The starting design is a 63-residue helical minibinder set against a peptidoglycan-binding protein from Streptomyces.

Target sequence: MTAATLSLAVATSAPAQAAVVVCNTTALKYTGNYEYVRVPTNSSSGIGCNLSLGKGSKSTVKALQDAIVTCYSSSAAARLIQESGGIDGSYGPGTVKAVKSLQKNQLHFTGSNVDGVYGPKTRNAMMWQVLGDNGAPFYPWMCKNPTQV

Starting design: MEDLFKNKEDMSKVYYAILDILVEEELKSDPSIKSEKDKKKLYKRLRRKAMFYFMQLKELASQ

Modelled complex:
């Protein structure tokens, strides 16, 4: 018999087809307690964006590099950034290595998640410098995980 | 042997533990603090107070 129960009506594409949206600016993200963090974002899609080898605006890559140097200052990841030109806004091989090191050693990612690509999973797992609503830090070392984003 | 004051990740956790306790205590003891302006002012003061206690704990841990 015809099972015309198409039930296809809502084949909602829940695919995170993860269309790779590249970060192109930064934004202050509220994290409670009248505190903010400045994270890479995309002007059209918000904080769900990536940075990877050769991709990302200068300001977004600087924000990532600065967060690693500031909040993970004693780590191999921070040293790799400093040894490859510092906070220069260029997602080159040195930044790829630094993000891999961060993902593995500080964020405790495993397997294919240690890929040297900055994305939402890495953003949510790492710490960022805490800022007030004027974009200025309260203390230089004060860092916070933006767990709710 | 991980010293809680050795790296910024652990230092931040200690600091926020202190701040959270101070905020909870103040809001419980003064229910008149309700407006966003008053809460923001409270957090500003308590961040400085939490830093003071944090530095005292850090000094003690270095002994």
């Amino acid at each position: 018999m015809t099972a015309a129960t198409l039930s296809l009506a809502v084949a909602t594409s829940a695919p995170a087809q993860a269309a790779v949206v590249v970060c192109n600016t930064t934004a202050l993200k509220y994290t409670g307690n009248y505190e903010y963090v400045r994270v890479p974002t995309n002007s059209s899609s918000g904080i769900g964006c990536n940075l990877s080898l050769g991709k990302g605006s200068k300001s977004t890559v600087k924000a990532l590099q600065d967060a690693i140097v500031t909040c993970y200052s004693s780590s191999a990841a921070a040293r790799l950034i400093q040894e490859s030109g510092g906070i220069d806004g260029s997602y080159g091989p040195g930044t790829v290595k630094a993000v891999k090191s961060l993902q593995k050693n500080q964020l405790h990612f495993t397997g294919s998640n240690v890929d040297g690509v900055y994305g939402p999973k890495t953003r949510n797992a790492m710490m960022w410098q805490v800022l007030g609503d004027n974009g200025a830090p309260f203390y230089p070392w004060m860092c916070k995980n933006p767990t709710q984003v | 042997m991980e010293d809680l004051f050795k790296n910024k990740e652990d230092m931040s956790k200690v600091y926020y533990a202190i701040l959270d306790i101070l905020v909870e205590e103040e809001l419980k003891s003064d229910p008149s603090i309700k407006s966003e302006k008053d809460k923001k002012k409270l957090y500003k003061r308590l961040r400085r107070k939490a830093m003071f206690y944090f530095m005292q704990l850090k000094e003690l841990a270095s002994q």

All structures and binding outcomes here are computed predictions, and none has been measured.

The binder rests on the target through its second and third helices. On helix 2, K8 and S12 hydrogen-bond to the backbone of target T70 and C143, respectively, while Y16 hydrogen-bonds to target E35. On helix 3, E36, K39, K40 and Y43 gather around target Y34, and R47 forms a salt bridge with target E35. Both helices meet target W141, through binder K8, M11, Y15, M51 and F54. Each new design is compared with the best so far, called the working design, and substitutions always refer to the binder.

The E36K+K39R design looks like a step backward in the prediction. Binder E36 normally hydrogen-bonds to target Y34 while K39 lies against the same tyrosine. The variant cannot be placed reliably, so its contacts are unknown. Reversing the charge at position 36 may disturb this patch, but the two substitutions cannot be separated, and neither is kept.

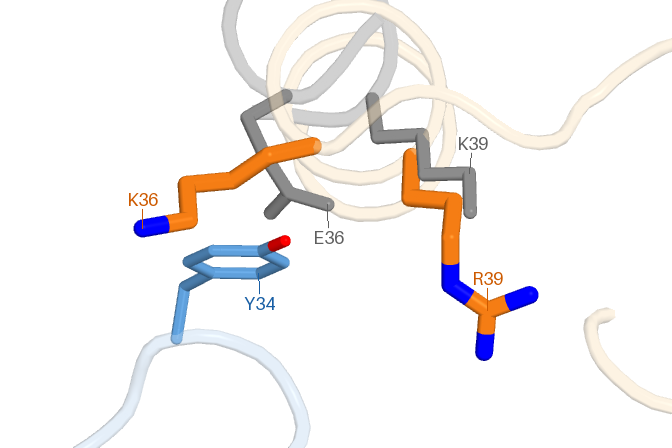
E36K+K39R beside target Y34, with old side chains in gray, new ones in orange and target residues in blue. The close-ups each come from a single predicted structure, whose polar contacts are dashed; the text goes by what most predictions agree on, which may be fewer bonds.

Introducing K39L leaves predicted affinity about unchanged. Leucine rests against target Y34 as lysine does, although binder E36 loses its hydrogen bond to that residue. This suggests that a hydrocarbon chain can supply the contact without a positive charge. The working design retains K39.

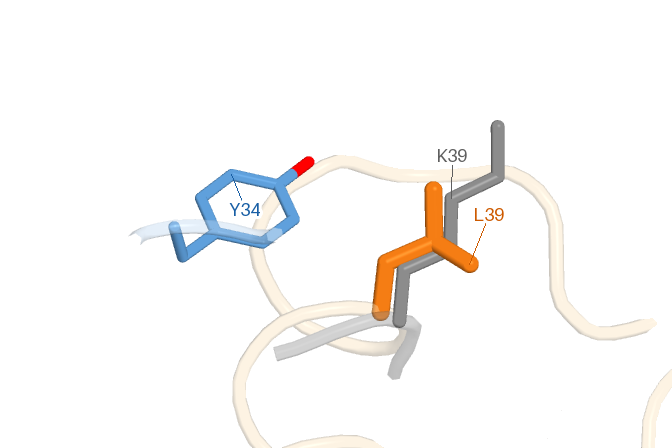
K39L next to target Y34.

So, R47K versus the working design: the variant is predicted to bind tighter. Lysine preserves the hydrogen bond to the target N33 backbone, the salt bridge with target E35 and the contact with target F138, and it also packs against E35. Elsewhere, binder L19 reaches target N33, while Y15 leaves target W141 and Y43 loses its hydrogen bond to target N33. The smaller charged group may fit better here, though the contacts are a mixed trade. R47K is carried forward.

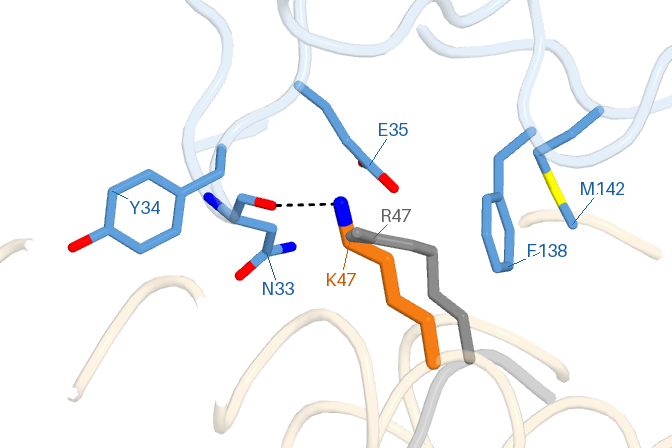
R47K among target N33, E35 and F138.

The Y16Q design comes out of the prediction as a setback. Glutamine still hydrogen-bonds to target E35 and touches target K144, but lacks the tyrosine's packing against target E35 and M142. Binder D20 gains a hydrogen bond to target N33, and K8 slips off target C71. The ring's broad surface probably supplies something that a polar tip alone cannot, and Y16 stays.

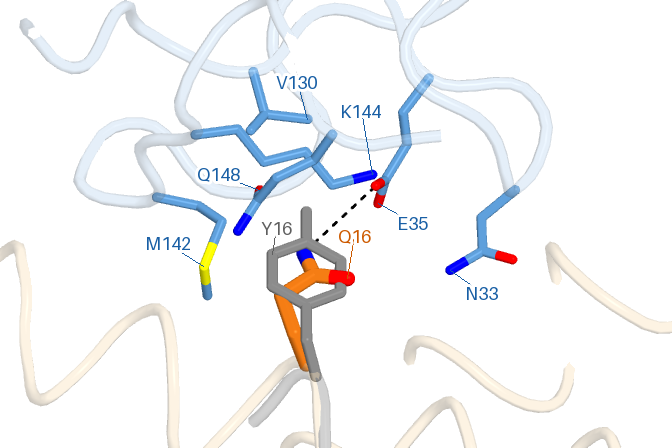
Y16Q with target E35, M142 and K144.

Introducing K8N+M55E increases predicted affinity. Asparagine keeps the lysine's hydrogen bond to the target T70 backbone and its contacts with target C71 and W141. Binder E9 gains a backbone-to-backbone hydrogen bond with target C71 and contact with target Y72, and S12 settles against target C143, though L19 leaves target N33. Position 55 has no lasting contact before or after. A shorter residue at position 8 may let helix 2 sit closer, but this pair alone cannot assign the credit. Both substitutions are kept.

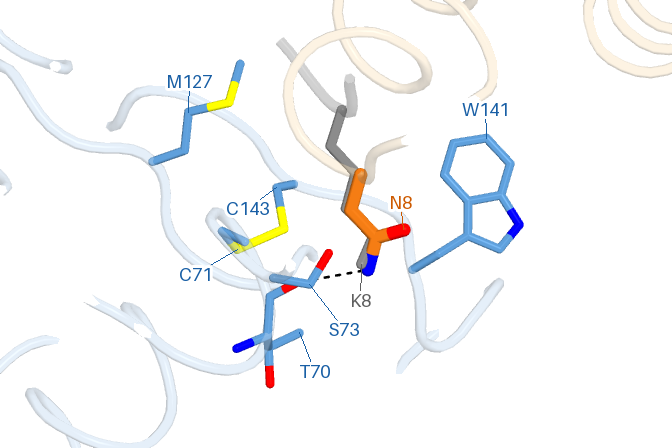
K8N near target T70, C71 and W141.

Now K47R versus the working design: the variant is expected to bind tighter. The restored arginine keeps the bonds to target N33 and E35, trading the lysine's packing on those residues for contact with target F138. Binder N8 gains a backbone hydrogen bond to target S73, E9 meets target M127, and Y15 returns to target W141. Since the opposite exchange is favored before K8N+M55E, the preference here seems to depend on the rest of the binder. R47 is carried forward.

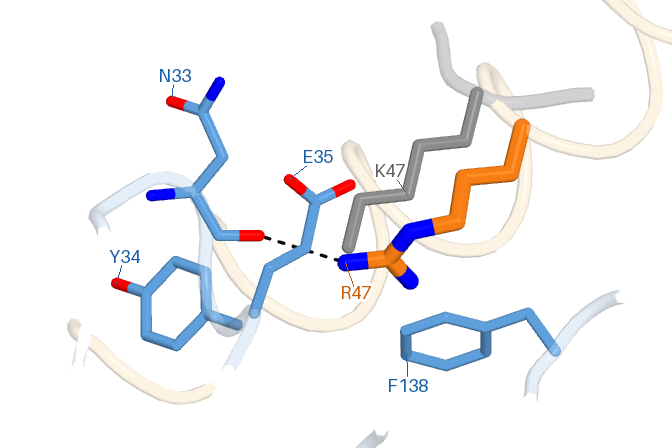
K47R among target N33, E35 and F138.

The S12K+Y16F design looks like a large step backward, and the prediction gives it no trustworthy placement. In the working design, S12 hydrogen-bonds to the backbone of target W141 and C143, and Y16 to target E35. Lysine may be too long for the serine's space, and phenylalanine lacks the tyrosine's hydroxyl. Either could be responsible, and both are dropped.

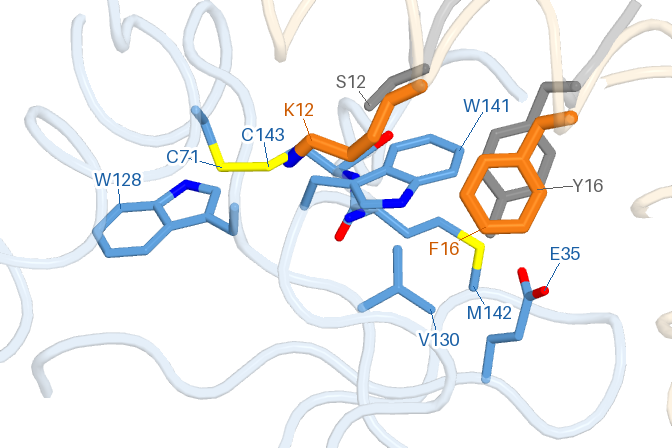
S12K+Y16F laid onto the earlier design's pose, with target E35, W141, M142 and C143.

Introducing M11W+K13M sharply decreases predicted affinity. Tryptophan touches target W141 as methionine does, while position 13 goes from grazing target M127 to having no stable partner. Binder N8 also loses its backbone hydrogen bond to target S73. The bulky ring might displace the start of helix 2, but these modest changes do not fully explain so large a loss. The pair is discarded.

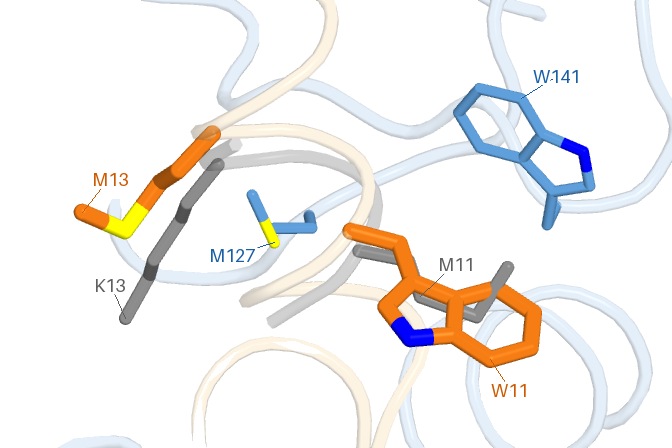
M11W+K13M with target M127 and W141.

So, F54S versus the working design: the variant is predicted to bind far more weakly. Phenylalanine lies against target W141, whereas the small, polar serine makes no sustained contact. With only one substitution involved, the likely lesson is that covering this tryptophan with a large nonpolar group matters greatly. F54 stays.

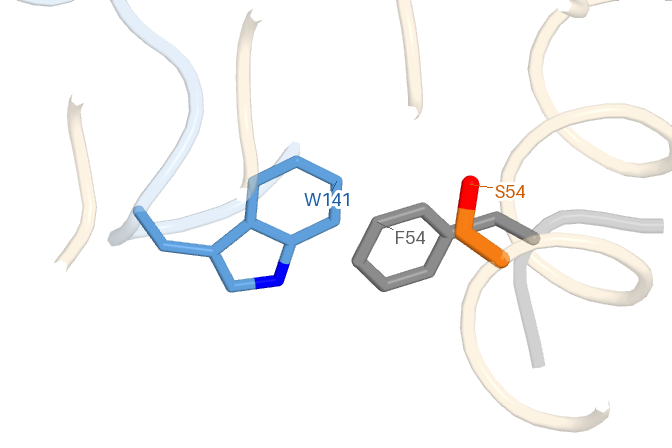
F54S beside target W141.

The D3E+Y15F design looks like an improvement in the prediction. Position 3, on helix 1, has no regular contact with the target in either form. Phenylalanine at position 15 touches target Y139, W141 and M142 just as tyrosine does, and binder E9 loses contact with target M127. Removing a hydroxyl may make the ring easier to bury among these largely nonpolar neighbours, although the contacts show no clear cause and neither substitution is tested alone. Both enter the working design.

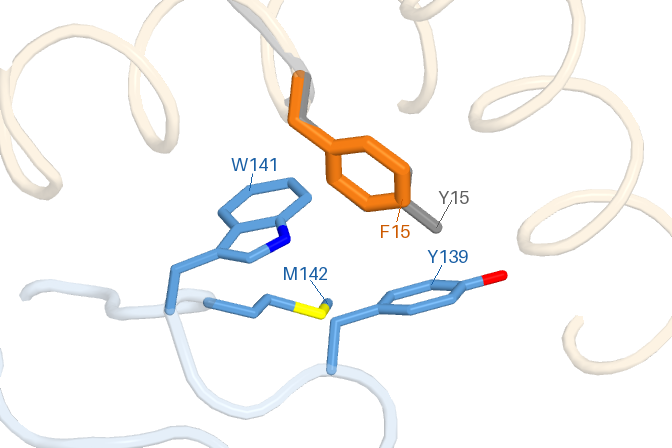
Y15F among target Y139, W141 and M142.

Introducing E9F+S12L greatly lowers computed affinity. Position 9 exchanges its backbone hydrogen bond with target C71 and its contact with target Y72 for contact with target M127. Leucine touches target C143 and K144, but its side chain cannot reproduce the serine's hydrogen bonds. Binder N8 also loses its hold on target T70 and S73. Added bulk seems to pry this end of the helix from the target backbone, and neither substitution is kept.

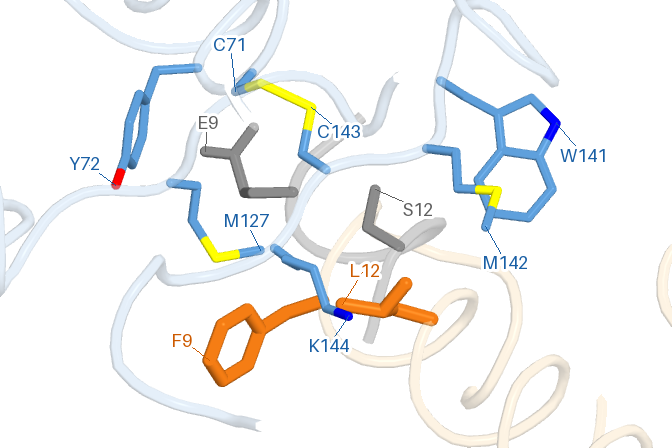
E9F+S12L with target C71, Y72, M127, C143 and K144.

Next, M11I+M51V versus the working design: modelled binding is much weaker. Both new residues still touch target W141, and V51 still meets target Y139. However, binder N8 loses target S73 and F15 loses target Y139, despite gains that include a hydrogen bond from E55 to target W141. Isoleucine and valine branch close to the backbone, so they may suit these helices and this surface less well than flexible methionine. Both methionines remain.

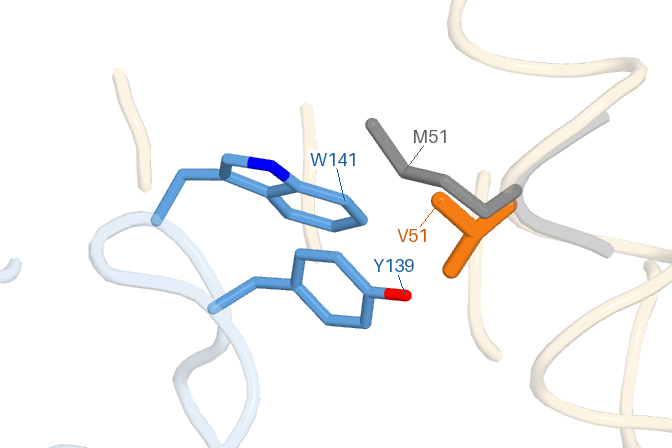
M51V next to target Y139 and W141.

The N8W+K40D design is predicted to be a major setback, with no dependable bound arrangement. Tryptophan puts a large ring where asparagine fits against target T70, S73 and W141. Aspartate replaces a lysine that touches target Y34 and pairs with target D133, potentially bringing like charges together. Crowding and repulsion are both plausible, and the working design is unchanged.

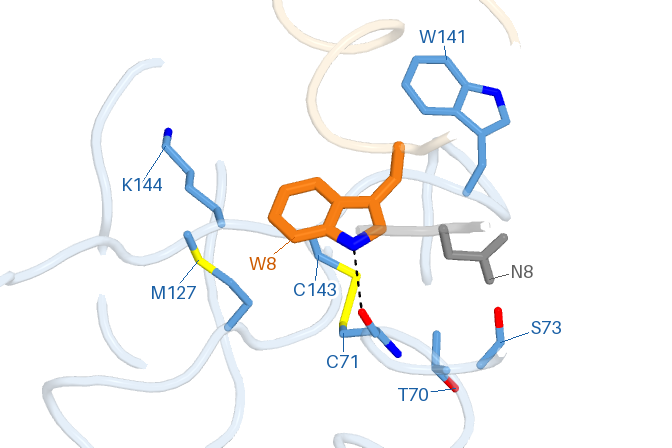
N8W near target T70, S73 and W141.

Introducing L19R leaves expected affinity much where it is. Leucine only brushes target E35, whereas arginine forms a salt bridge with it. Yet binder R47 loses its own salt bridge to that glutamate and its hydrogen bond to target N33, and N8 stops packing against target S73. The arginines appear to compete for one partner, so the new interaction merely replaces an old one. L19 stays.

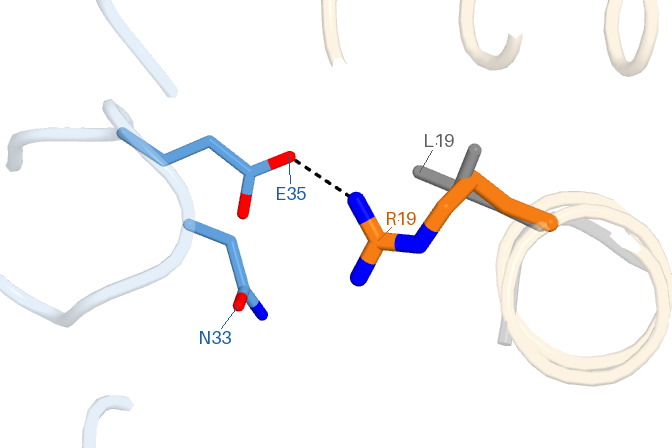
L19R with target N33 and E35.

So, M1L+N8P versus the working design: they are predicted to bind about equally. Position 1 has no persistent contact either way. Proline gives up the hydrogen bonds to target T70 and S73 but nestles against target C71, S73 and W141. Binder E9 replaces K13 on target M127, and Y16 loses target V130. Proline is often tolerated at the start of a helix, and its compact fit may offset the missing bonds. The pair is not adopted.

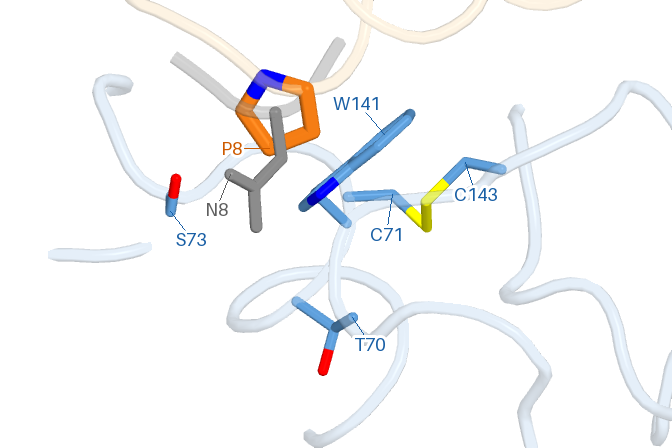
N8P among target T70, C71, S73 and W141.

The N8K design looks like a long step backward in the prediction. Lysine touches target C71 and W141 but loses the hydrogen bond to target T70 and all contact with target S73. Because E55 remains, this reversal supports a role for asparagine in the earlier K8N+M55E gain. Proline also lacks the hydrogen bonds without a similar penalty, so compactness and packing near target S73 may matter more. N8 stays.

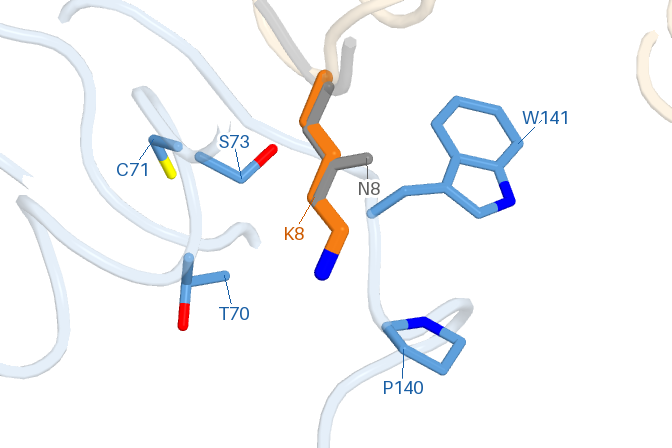
N8K beside target T70, C71, S73 and W141.

Introducing S12Q+R48K markedly decreases predicted affinity. Glutamine keeps the hydrogen bond to the target C143 backbone and adds contact with target M142, but loses the bond to target W141. Binder N8 again lets go of target T70 and S73, and position 48 loses a faint contact with target Y139. Every larger residue tried at position 12 accompanies a steep decline, suggesting tight space, although each comes with a second substitution. Neither change is kept.

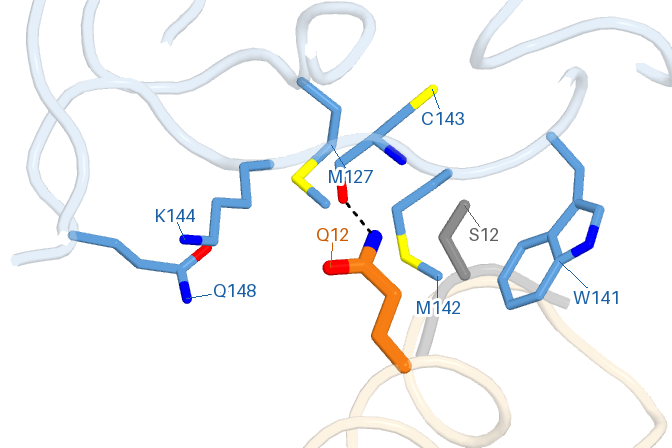
S12Q with target W141, M142 and C143.

The best design overall carries D3E+K8N+Y15F+M55E, with position 47 back at its original arginine. Its interface is modelled with confidence, and it is predicted to bind far better than the starting design.

Final sequence: MEELFKNNEDMSKVFYAILDILVEEELKSDPSIKSEKDKKKLYKRLRRKAMFYFEQLKELASQ

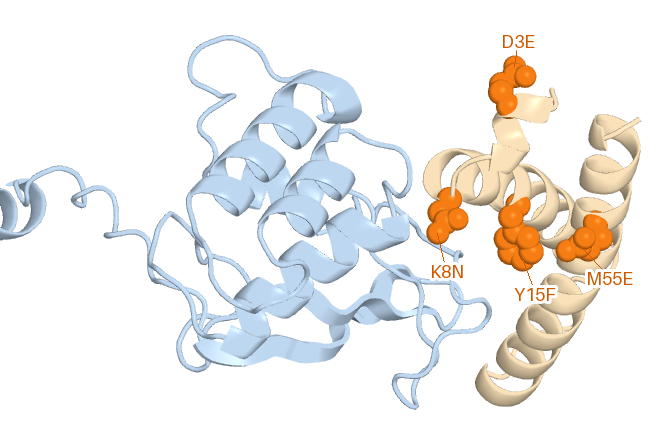
The whole final complex, with the target in pale blue, the binder in pale orange and side chains that differ from the start as orange spheres.

Against this target, the predictions favor a nonpolar cover for W141 and its neighbours, built from binder M11, F15, M51 and F54. The clearest evidence is for the ring at position 54, while paired substitutions suggest keeping flexible methionines at 11 and 51. At the start of helix 2, they favor compact residues close to the target backbone: asparagine at position 8, with proline apparently tolerated, and serine at 12.

Around target E35, the predictions favor tyrosine at binder position 16, offering both a ring and a hydroxyl, and a positive residue at 47, with arginine preferred in the later background. Binder E36, K40 and Y43 hold the patch around target Y34, where position 39 accepts lysine or leucine. The changes to avoid are long or bulky residues at 8 and probably 12, loss of the rings at 16 or 54, and, less certainly, charge reversals at 36 or 40. A second arginine beside target E35 brings no predicted gain.